# Side-chain swaps in a minibinder for demethylmenaquinone methyltransferase

The target is a bacterial demethylmenaquinone methyltransferase.

Target sequence: MQSAAKFWDKMAHRYAETPIRDMDSYEYTLERTRSYLKQSDRVLELGCGTGTTAVNLAGSAGVVVASDLAAEMVQIGKTRAAEANADNVYFVQADVDDAELREDPYDVVMAFNLLHLIEDIDVALAHIRDMVKPGGVFISKTVCLAESGGSLKLRAIKLALPLMQLLGKAPFVRFFSIGALERAFEKAGFEIIESGNFPARPPSRYLVVRRK

Starting binder sequence: SAEMEEKKEFLVFTYRVLKMLRRRNARRGISPENPKARKITEMYFQAIDLIREHFPEVKNLEDYEVPDDEDENEEFVDEFMMMLNDLMDMNQQ

Computed backbone of the complex, before any changes:
Amino acid sequence: MQSAAKFWDKMAHRYAETPIRDMDSYEYTLERTRSYLKQSDRVLELGCGTGTTAVNLAGSAGVVVASDLAAEMVQIGKTRAAEANADNVYFVQADVDDAELREDPYDVVMAFNLLHLIEDIDVALAHIRDMVKPGGVFISKTVCLAESGGSLKLRAIKLALPLMQLLGKAPFVRFFSIGALERAFEKAGFEIIESGNFPARPPSRYLVVRRK
Amino acid sequence: SAEMEEKKEFLVFTYRVLKMLRRRNARRGISPENPKARKITEMYFQAIDLIREHFPEVKNLEDYEVPDDEDENEEFVDEFMMMLNDLMDMNQQ
């Protein structure tokens, strides 16, 4: 837990300088996500990184609370929001387990490129369910590394990642299949209402789910 | 292709990290029978096998230089971590 925050703090500025590799997929799912937002909505983004998505969606919601475990990510996000004049975006340092995130539930909760980094997905999804108003939606996009079997890329990752974890330099990473990810959502009491892979290879699973 | 060059560079860098760790273990007098040292050696030969299988043009792996200084080792590992993160597309928003 502290090692994940330390890792992302160290990487934050390099992460901020790295361009999005698949802009078409990003823009598509951004617009799909925007279609679920209303000007009256309170929106929470978990694992907001440097705040790009929170700032891009600011005009489509009443308020966006953008949380990240890494203090350096939060600082970069604040700078970006100020530069964009996004006055309705509020950055907070928090992890998914922080109870303050559940005290006043949101109309929409979002988690992009986060769930594969969480050790106990069932606990995290239970917490996220409590962050979403009854009948509200949770929107996520999660890389599903288990779907890439046999590729050189996956073989290289399967060698390098355990090495870095052995060195204590890499955070936990879960290799989801699409089925395992979707079963975890359903087990947590969510109903899937939109899904797709953006990109398709390796699949990054976009899921819009409703709190039952 | 650019994607194949990226994978080649990544695997060679993985190999160099493993080589560095084996050298560090030897310098520190860590037994090759130590379970962690054995795992590193297994990974070292797995990296060589992958490089030879997919990138036979890569020659003289034994000659690749790796850092010996403790601060340079940390920077070397941090750079490797950035390459891994990029390869996994974990920088997407």
């Amino acid at each position: 837990m502290q090692s994940a925050a330390k890792f992302w703090d160290k990487m934050a500025h390099r992460y901020a300088e790295t361009p999005i590799r698949d802009m078409d997929s990003y823009e598509y799912t951004l617009e799909r996500t925007r279609s679920y937002l209303k000007q009256s909505d309170r929106v929470l983004e978990l694992g907001c990184g440097t705040g790009t998505t929170a700032v891009n969606l600011a005009g489509s919601a009443g308020v966006v609370v953008a949380s990240d475990l890494a203090a350096e990510m939060v600082q970069i996000g604040k700078t970006r929001a100020a530069e964009a004049n996004a006055d309705n975006v509020y950055f907070v340092q928090a992890d998914v387990d922080d109870a303050e995130l559940r005290e006043d539930p949101y109309d929409v909760v979002m988690a992009f490129n986060l769930l594969h980094l969480i050790e106990d997905i069932d606990v995290a999804l239970a917490h996220i369910r409590d962050m979403v108003k009854p009948g509200g939606v949770f929107i996520s996009k999660t890389v599903c590394l288990a779907e890439s079997g046999g590729s050189l890329k996956l073989r290289a990752i399967k060698l390098a990642l355990p090495l870095m974890q052995l060195l204590g330099k890499a955070p936990f990473v879960r290799f989801f299949s699409i089925g395992a990810l979707e079963r975890a959502f359903e087990k947590a009491g969510f109903e899937i209402i939109e899904s797709g892979n953006f990109p398709a290879r390796p699949p990054s699973r976009y899921l819009v789910v409703r709190r039952k | 292709s650019a994607e194949m060059e990226e994978k080649k560079e990544f695997l060679v860098f993985t190999y160099r990290v493993l080589k560095m760790l084996r050298r560090r273990n030897a310098r520190r007098g860590i037994s090759p029978e130590n379970p962690k040292a054995r795992k590193i050696t297994e990974m070292y030969f797995q990296a060589i096998d992958l490089i030879r299988e997919h990138f036979p043009e890569v020659k003289n792996l034994e000659d690749y230089e790796v850092p010996d200084d403790e601060d340079e080792n940390e920077e070397f590992v941090d750079e490797f971590m950035m390459m891994l993160n990029d390869l996994m597309d974990m920088n997407q928003q």

Every structure and every change in binding described here comes from computer prediction, not from measurement.

## Helix 1 and the binder's tail

What do E6W and F10T, both in helix 1, do to the starting binder?

Prediction: Computed binding goes down. Binder Glu6 loses its salt bridge to target Arg21, and the tryptophan only grazes target Lys153 and Ile157. Binder Phe10 rests against target Ala156 and Ala160, which the smaller threonine hardly reaches. Either loss could be responsible, and the starting binder remains the working design.

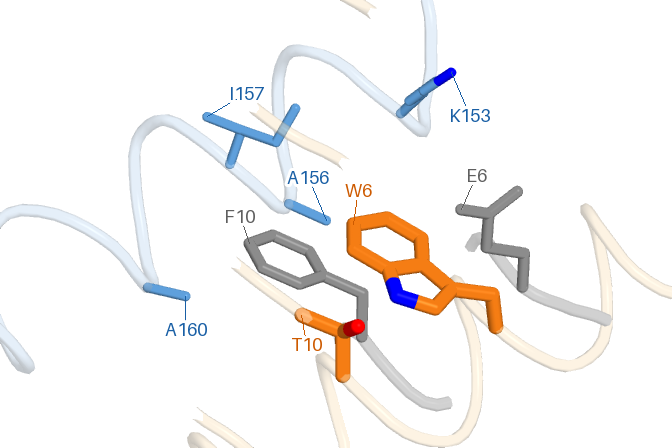
E6W and F10T near target Lys153, Ala156, Ile157 and Ala160, with the old binder overlaid on the new pose, old side chains gray, new ones orange and target residues blue. Throughout, dashed lines are the polar contacts of just the one model drawn; a bond that most other predictions lack is treated as absent in the text.

What happens with Q93F, at the tip of the binder's tail?

Prediction: Predicted affinity is about the same. Binder Gln93 lies against target Tyr26, whereas phenylalanine meets target Tyr15. Trading one aromatic partner for another seems to be an even exchange, and the swap is not kept.

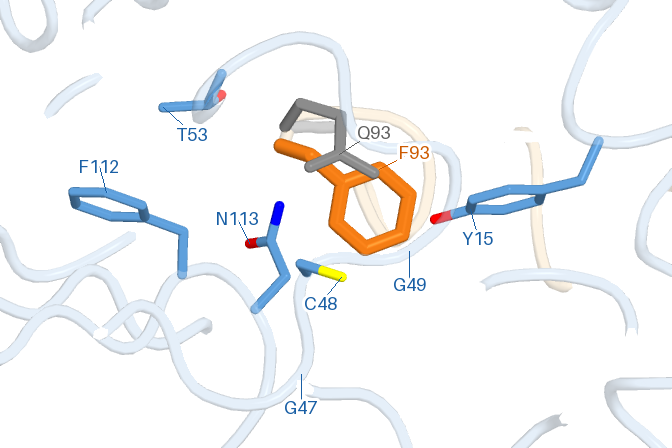
Q93F beside target Tyr15, Thr53, Phe112 and Asn113.

How does the binder fare with M88F, at the end of helix 3, and N91F, in the tail?

Prediction: Predicted binding is weaker. Binder Met88 sits against target Ile157 and Leu161, while binder Asn91 touches target Tyr15 and Thr18, with a backbone hydrogen bond to the tyrosine. Neither phenylalanine finds a lasting partner, and the binder sits differently, perhaps because a rigid ring fits poorly at one or both sites. Both swaps are dropped.

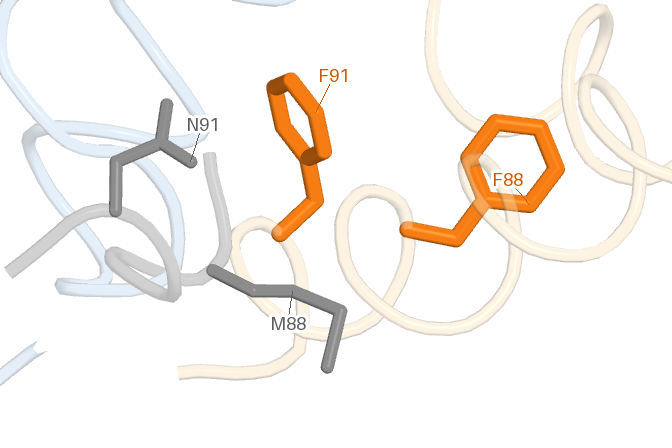
M88F and N91F, with the old binder overlaid on the new pose and no target residue near enough to draw.

## Helix 3 and its neighbours

What comes of pairing V77F with L84W in helix 3?

Prediction: Computed binding holds roughly level, so the working design stays. Binder Trp84 keeps the leucine's contacts with target Ile157, Ala160 and Leu161 and adds Met164 and Pro171. Binder Phe77 stays on target Leu167 and Lys169 but gives up Met164. The extra bulk brings no net benefit.

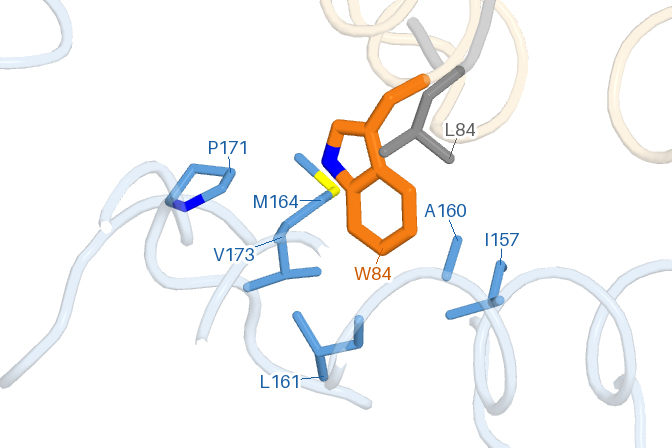
L84W among target Ile157, Ala160, Leu161, Met164 and Pro171.

What if L11Y in helix 1 comes with Q92E in the tail?

Prediction: Predicted affinity is far lower, and the variant is set aside. Binder Leu11 ordinarily contacts target Leu152 and Ala156, and binder Gln92 touches target Ile20 and makes a backbone hydrogen bond to Asn113. The variant cannot be placed reliably on the target, so its contacts cannot explain the drop.

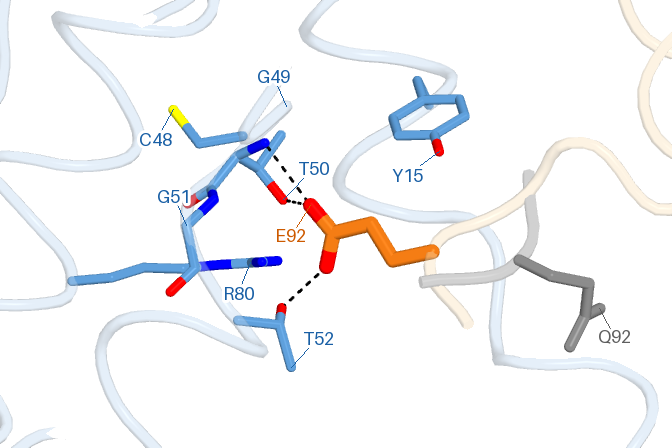
Q92E near target Tyr15, Cys48, Thr52 and Arg80.

How do M4R in helix 1 and L87K in helix 3 affect the interface?

Prediction: This variant has weaker predicted binding and is not kept. Binder Lys87 retains the backbone hydrogen bond to target Lys153 and the contact with Ile157, but brings a positive charge close to target Arg21. Repulsion is a plausible cause, although binder position 4 also loses its faint contact with target Leu152.

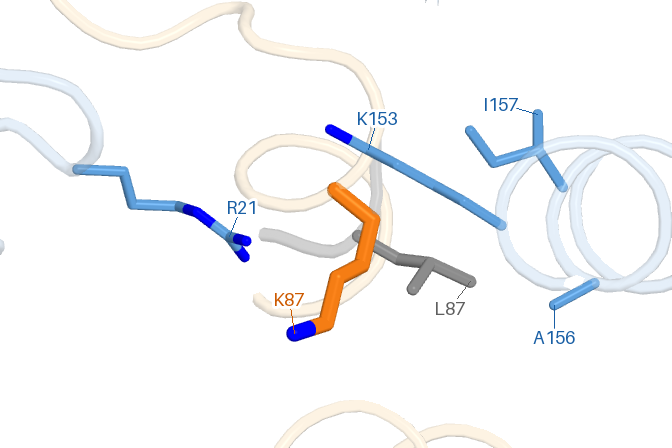
L87K beside target Arg21, Lys153, Ala156 and Ile157.

What is the effect of I40W in helix 2 together with M88W?

Prediction: Computed binding goes down sharply. In the working design, binder Ile40 meets target Leu166, and binder Met88 meets target Ile157 and Leu161. With both tryptophans, the binder's position is too uncertain to show what replaces those contacts. Neither swap is carried forward.

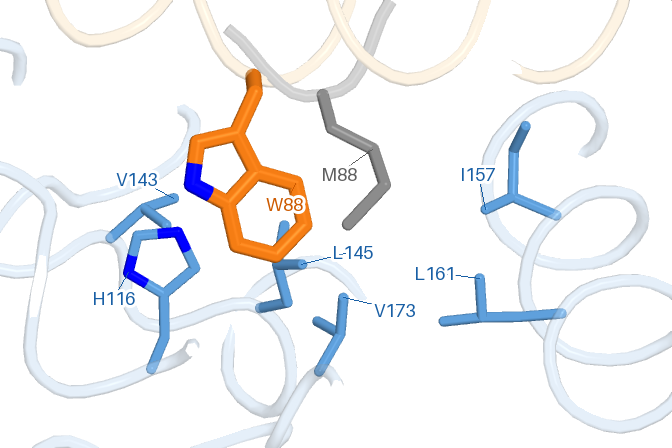
M88W near target His116, Leu145, Ile157 and Leu161.

Where do K7I in helix 1 and V77L in helix 3 leave the binder?

Prediction: Predicted binding is stronger, and both swaps enter the working design. Binder Ile7 touches target Leu152 and Lys153 as the lysine does, so it may help by removing a positive charge beside another. Binder Leu77 keeps target Lys169 but loses Met164 and Leu167. Elsewhere, binder Asp78 gains target Met11, and binder Met90 gains target His116. Neither swap can be credited alone.

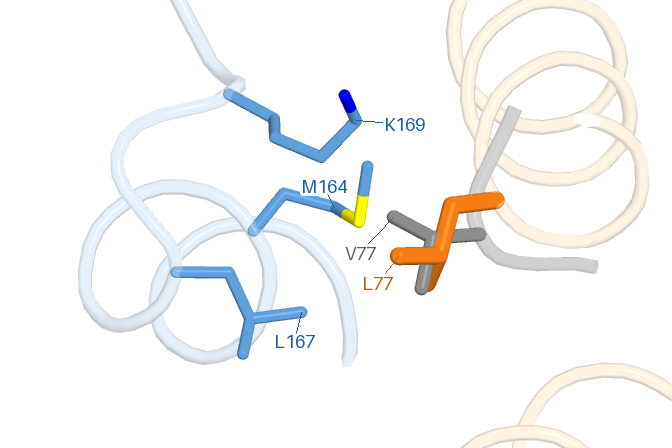
V77L beside target Met164, Leu167 and Lys169.

What follows from D78E in helix 3 and Q92V in the tail?

Prediction: Predicted affinity hardly moves, and the swaps are not adopted. Binder Asp78 forms a salt bridge with target Lys10 and touches Met11, while glutamate only brushes target Arg14. Binder Val92 loses the backbone hydrogen bond to target Asn113. These polar contacts appear dispensable here.

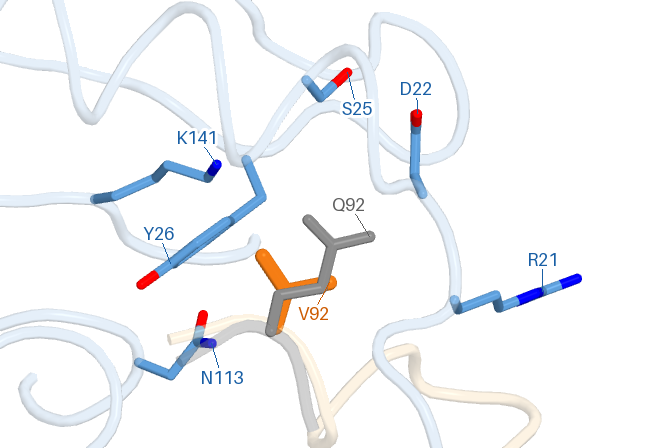
Q92V near target Arg21, Tyr26, Asn113 and Lys141.

## Around target Leu152 to Leu167

How does the working design respond to I7W and I40T?

Prediction: Computed binding is essentially unchanged. Binder Trp7 leaves target Leu152 and spreads over Lys153, Ala156 and Ile157, while binder Leu11 loses target Ala156. Binder Thr40 gives up an already marginal contact with target Leu166. Gains and losses may cancel, and neither swap is kept.

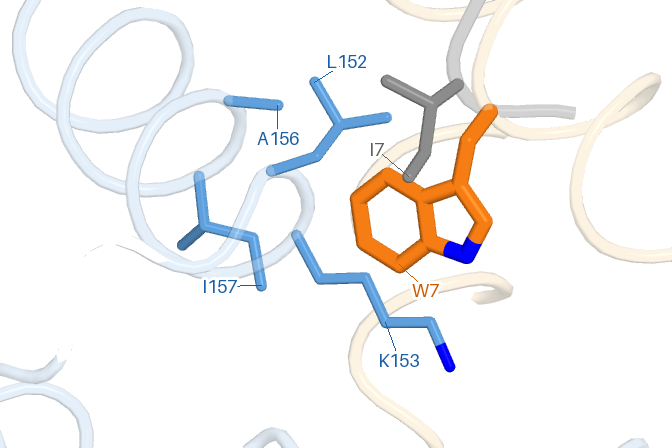
I7W beside target Leu152, Lys153, Ala156 and Ile157.

What does M88W do when its partner is E6Q?

Prediction: Predicted binding stays about the same, and the variant is left behind. Binder Gln6 loses the salt bridge to target Arg21. Binder Trp88 keeps target Ile157 and trades Val173 for His116, Leu145 and Leu161. Tryptophan can evidently fit here, which casts suspicion on I40W in the earlier pairing, though the working design has changed since then.

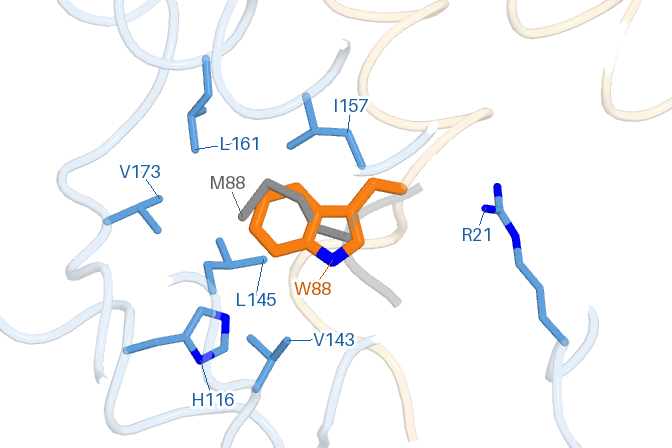
M88W among target His116, Leu145, Ile157, Leu161 and Val173.

What does L18I change in helix 1?

Prediction: There is little difference in predicted affinity. Both side chains lie against target Leu163, which suggests that this contact tolerates either branching pattern. The binder keeps Leu18.

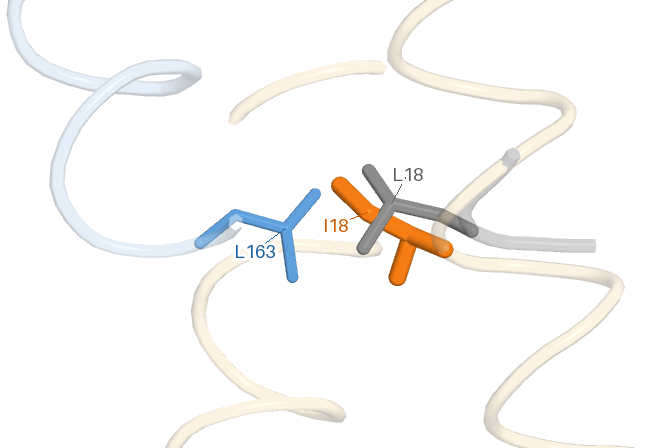
L18I next to target Leu163.

And T14L, a turn earlier in the same helix?

Prediction: Computed binding goes up. Binder Thr14 touches target Leu159, and leucine extends that contact to Ala160. Replacing a small, polar side chain with a larger nonpolar one probably covers this greasy surface better, and leucine also favors a helix. As the only swap, T14L earns the credit and joins the working design.

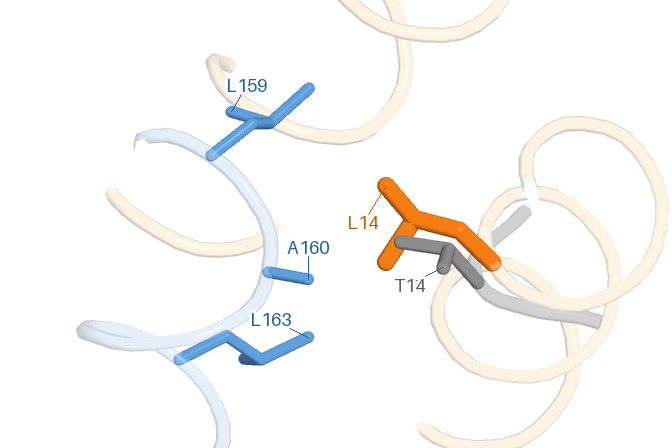
T14L beside target Leu159, Ala160 and Leu163.

## The faces of helices 2 and 3

What results from F80L and M82F in helix 3?

Prediction: Predicted binding is much as before. Binder Leu80 holds target Met164 but loses Ala160, while binder Phe82 adds target Tyr15 to the existing contacts with Met11 and Arg14. One change may offset the other, and the working design stays as it is.

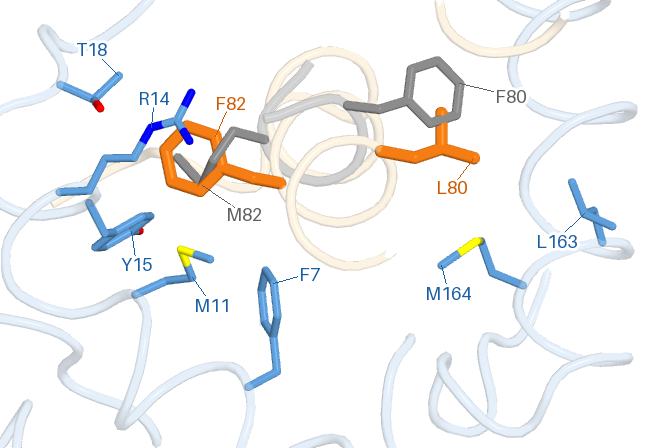
F80L and M82F near target Met11, Arg14, Tyr15 and Met164.

How do M43Y in helix 2 and N85L in helix 3 play out?

Prediction: Predicted affinity is far higher, and both swaps are kept. Binder Tyr43 covers target Leu159 and Leu163, as methionine does, but with a broader, stiffer side chain. Binder Asn85 only skims target Phe7 and Trp8, whereas leucine settles against Trp8. Binder Glu3 also gains a salt bridge to target Lys153. Better burial of nonpolar surface is a likely reason, but each swap's share is unknown.

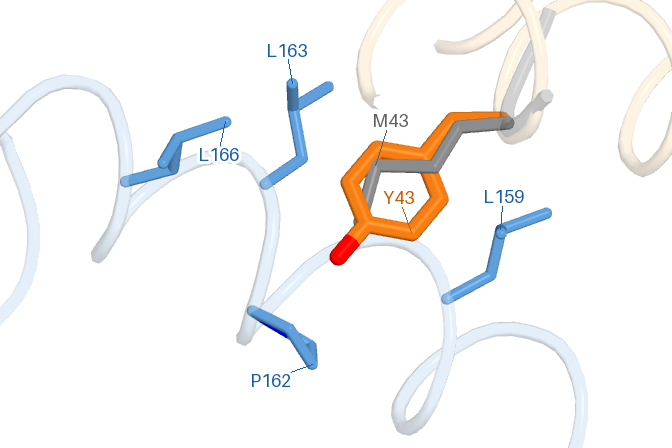
M43Y beside target Leu159, Pro162, Leu163 and Leu166.

## The whole interface

The best design carries K7I, T14L, M43Y, V77L and N85L, and its predicted binding is far stronger than that of the starting binder.

Final binder sequence: SAEMEEIKEFLVFLYRVLKMLRRRNARRGISPENPKARKITEYYFQAIDLIREHFPEVKNLEDYEVPDDEDENEEFLDEFMMMLLDLMDMNQQ

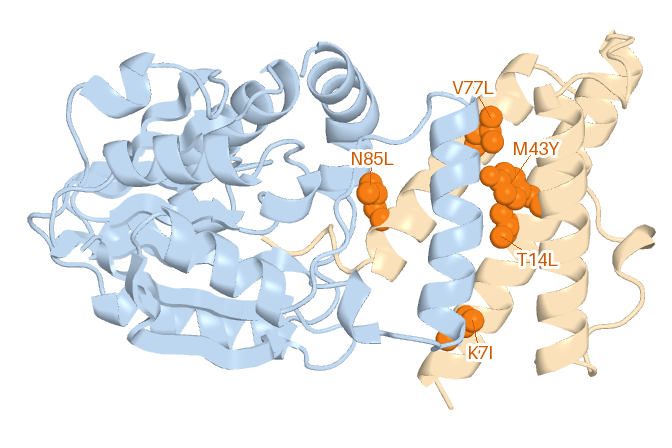
The final complex, with the target pale blue, the binder pale orange and the side chains that differ from the start as orange spheres.

The predictions favor a broad nonpolar face against the target's stretch from Leu152 to Leu167. Binder Ile7, Phe10, Leu11, Leu14, Leu18 and Tyr43 supply it from the first two helices, and Leu77, Phe80, Leu84, Leu87 and Met88 from the third. The clearest single preference is leucine over threonine at position 14. Hydrophobic side chains at binder positions 81, 82 and 85 cover a second patch, formed by target Phe7, Trp8, Met11 and Tyr15.

Around these patches, acidic binder residues such as Glu3, Glu53 and Glu74 pair with target lysines and arginines, although the salt bridges from binder positions 6 and 78 can each be lost at little predicted cost.

Extra bulk is tolerated at binder positions 7, 82 and 84, and as tryptophan at 88, without a clear gain. The predictions argue against a small polar residue at 10, a positive charge at 87, tryptophan at 40, phenylalanines at both 88 and 91, and L11Y with Q92E. Each of these cautions rests on paired swaps, so the blame on any one residue is tentative.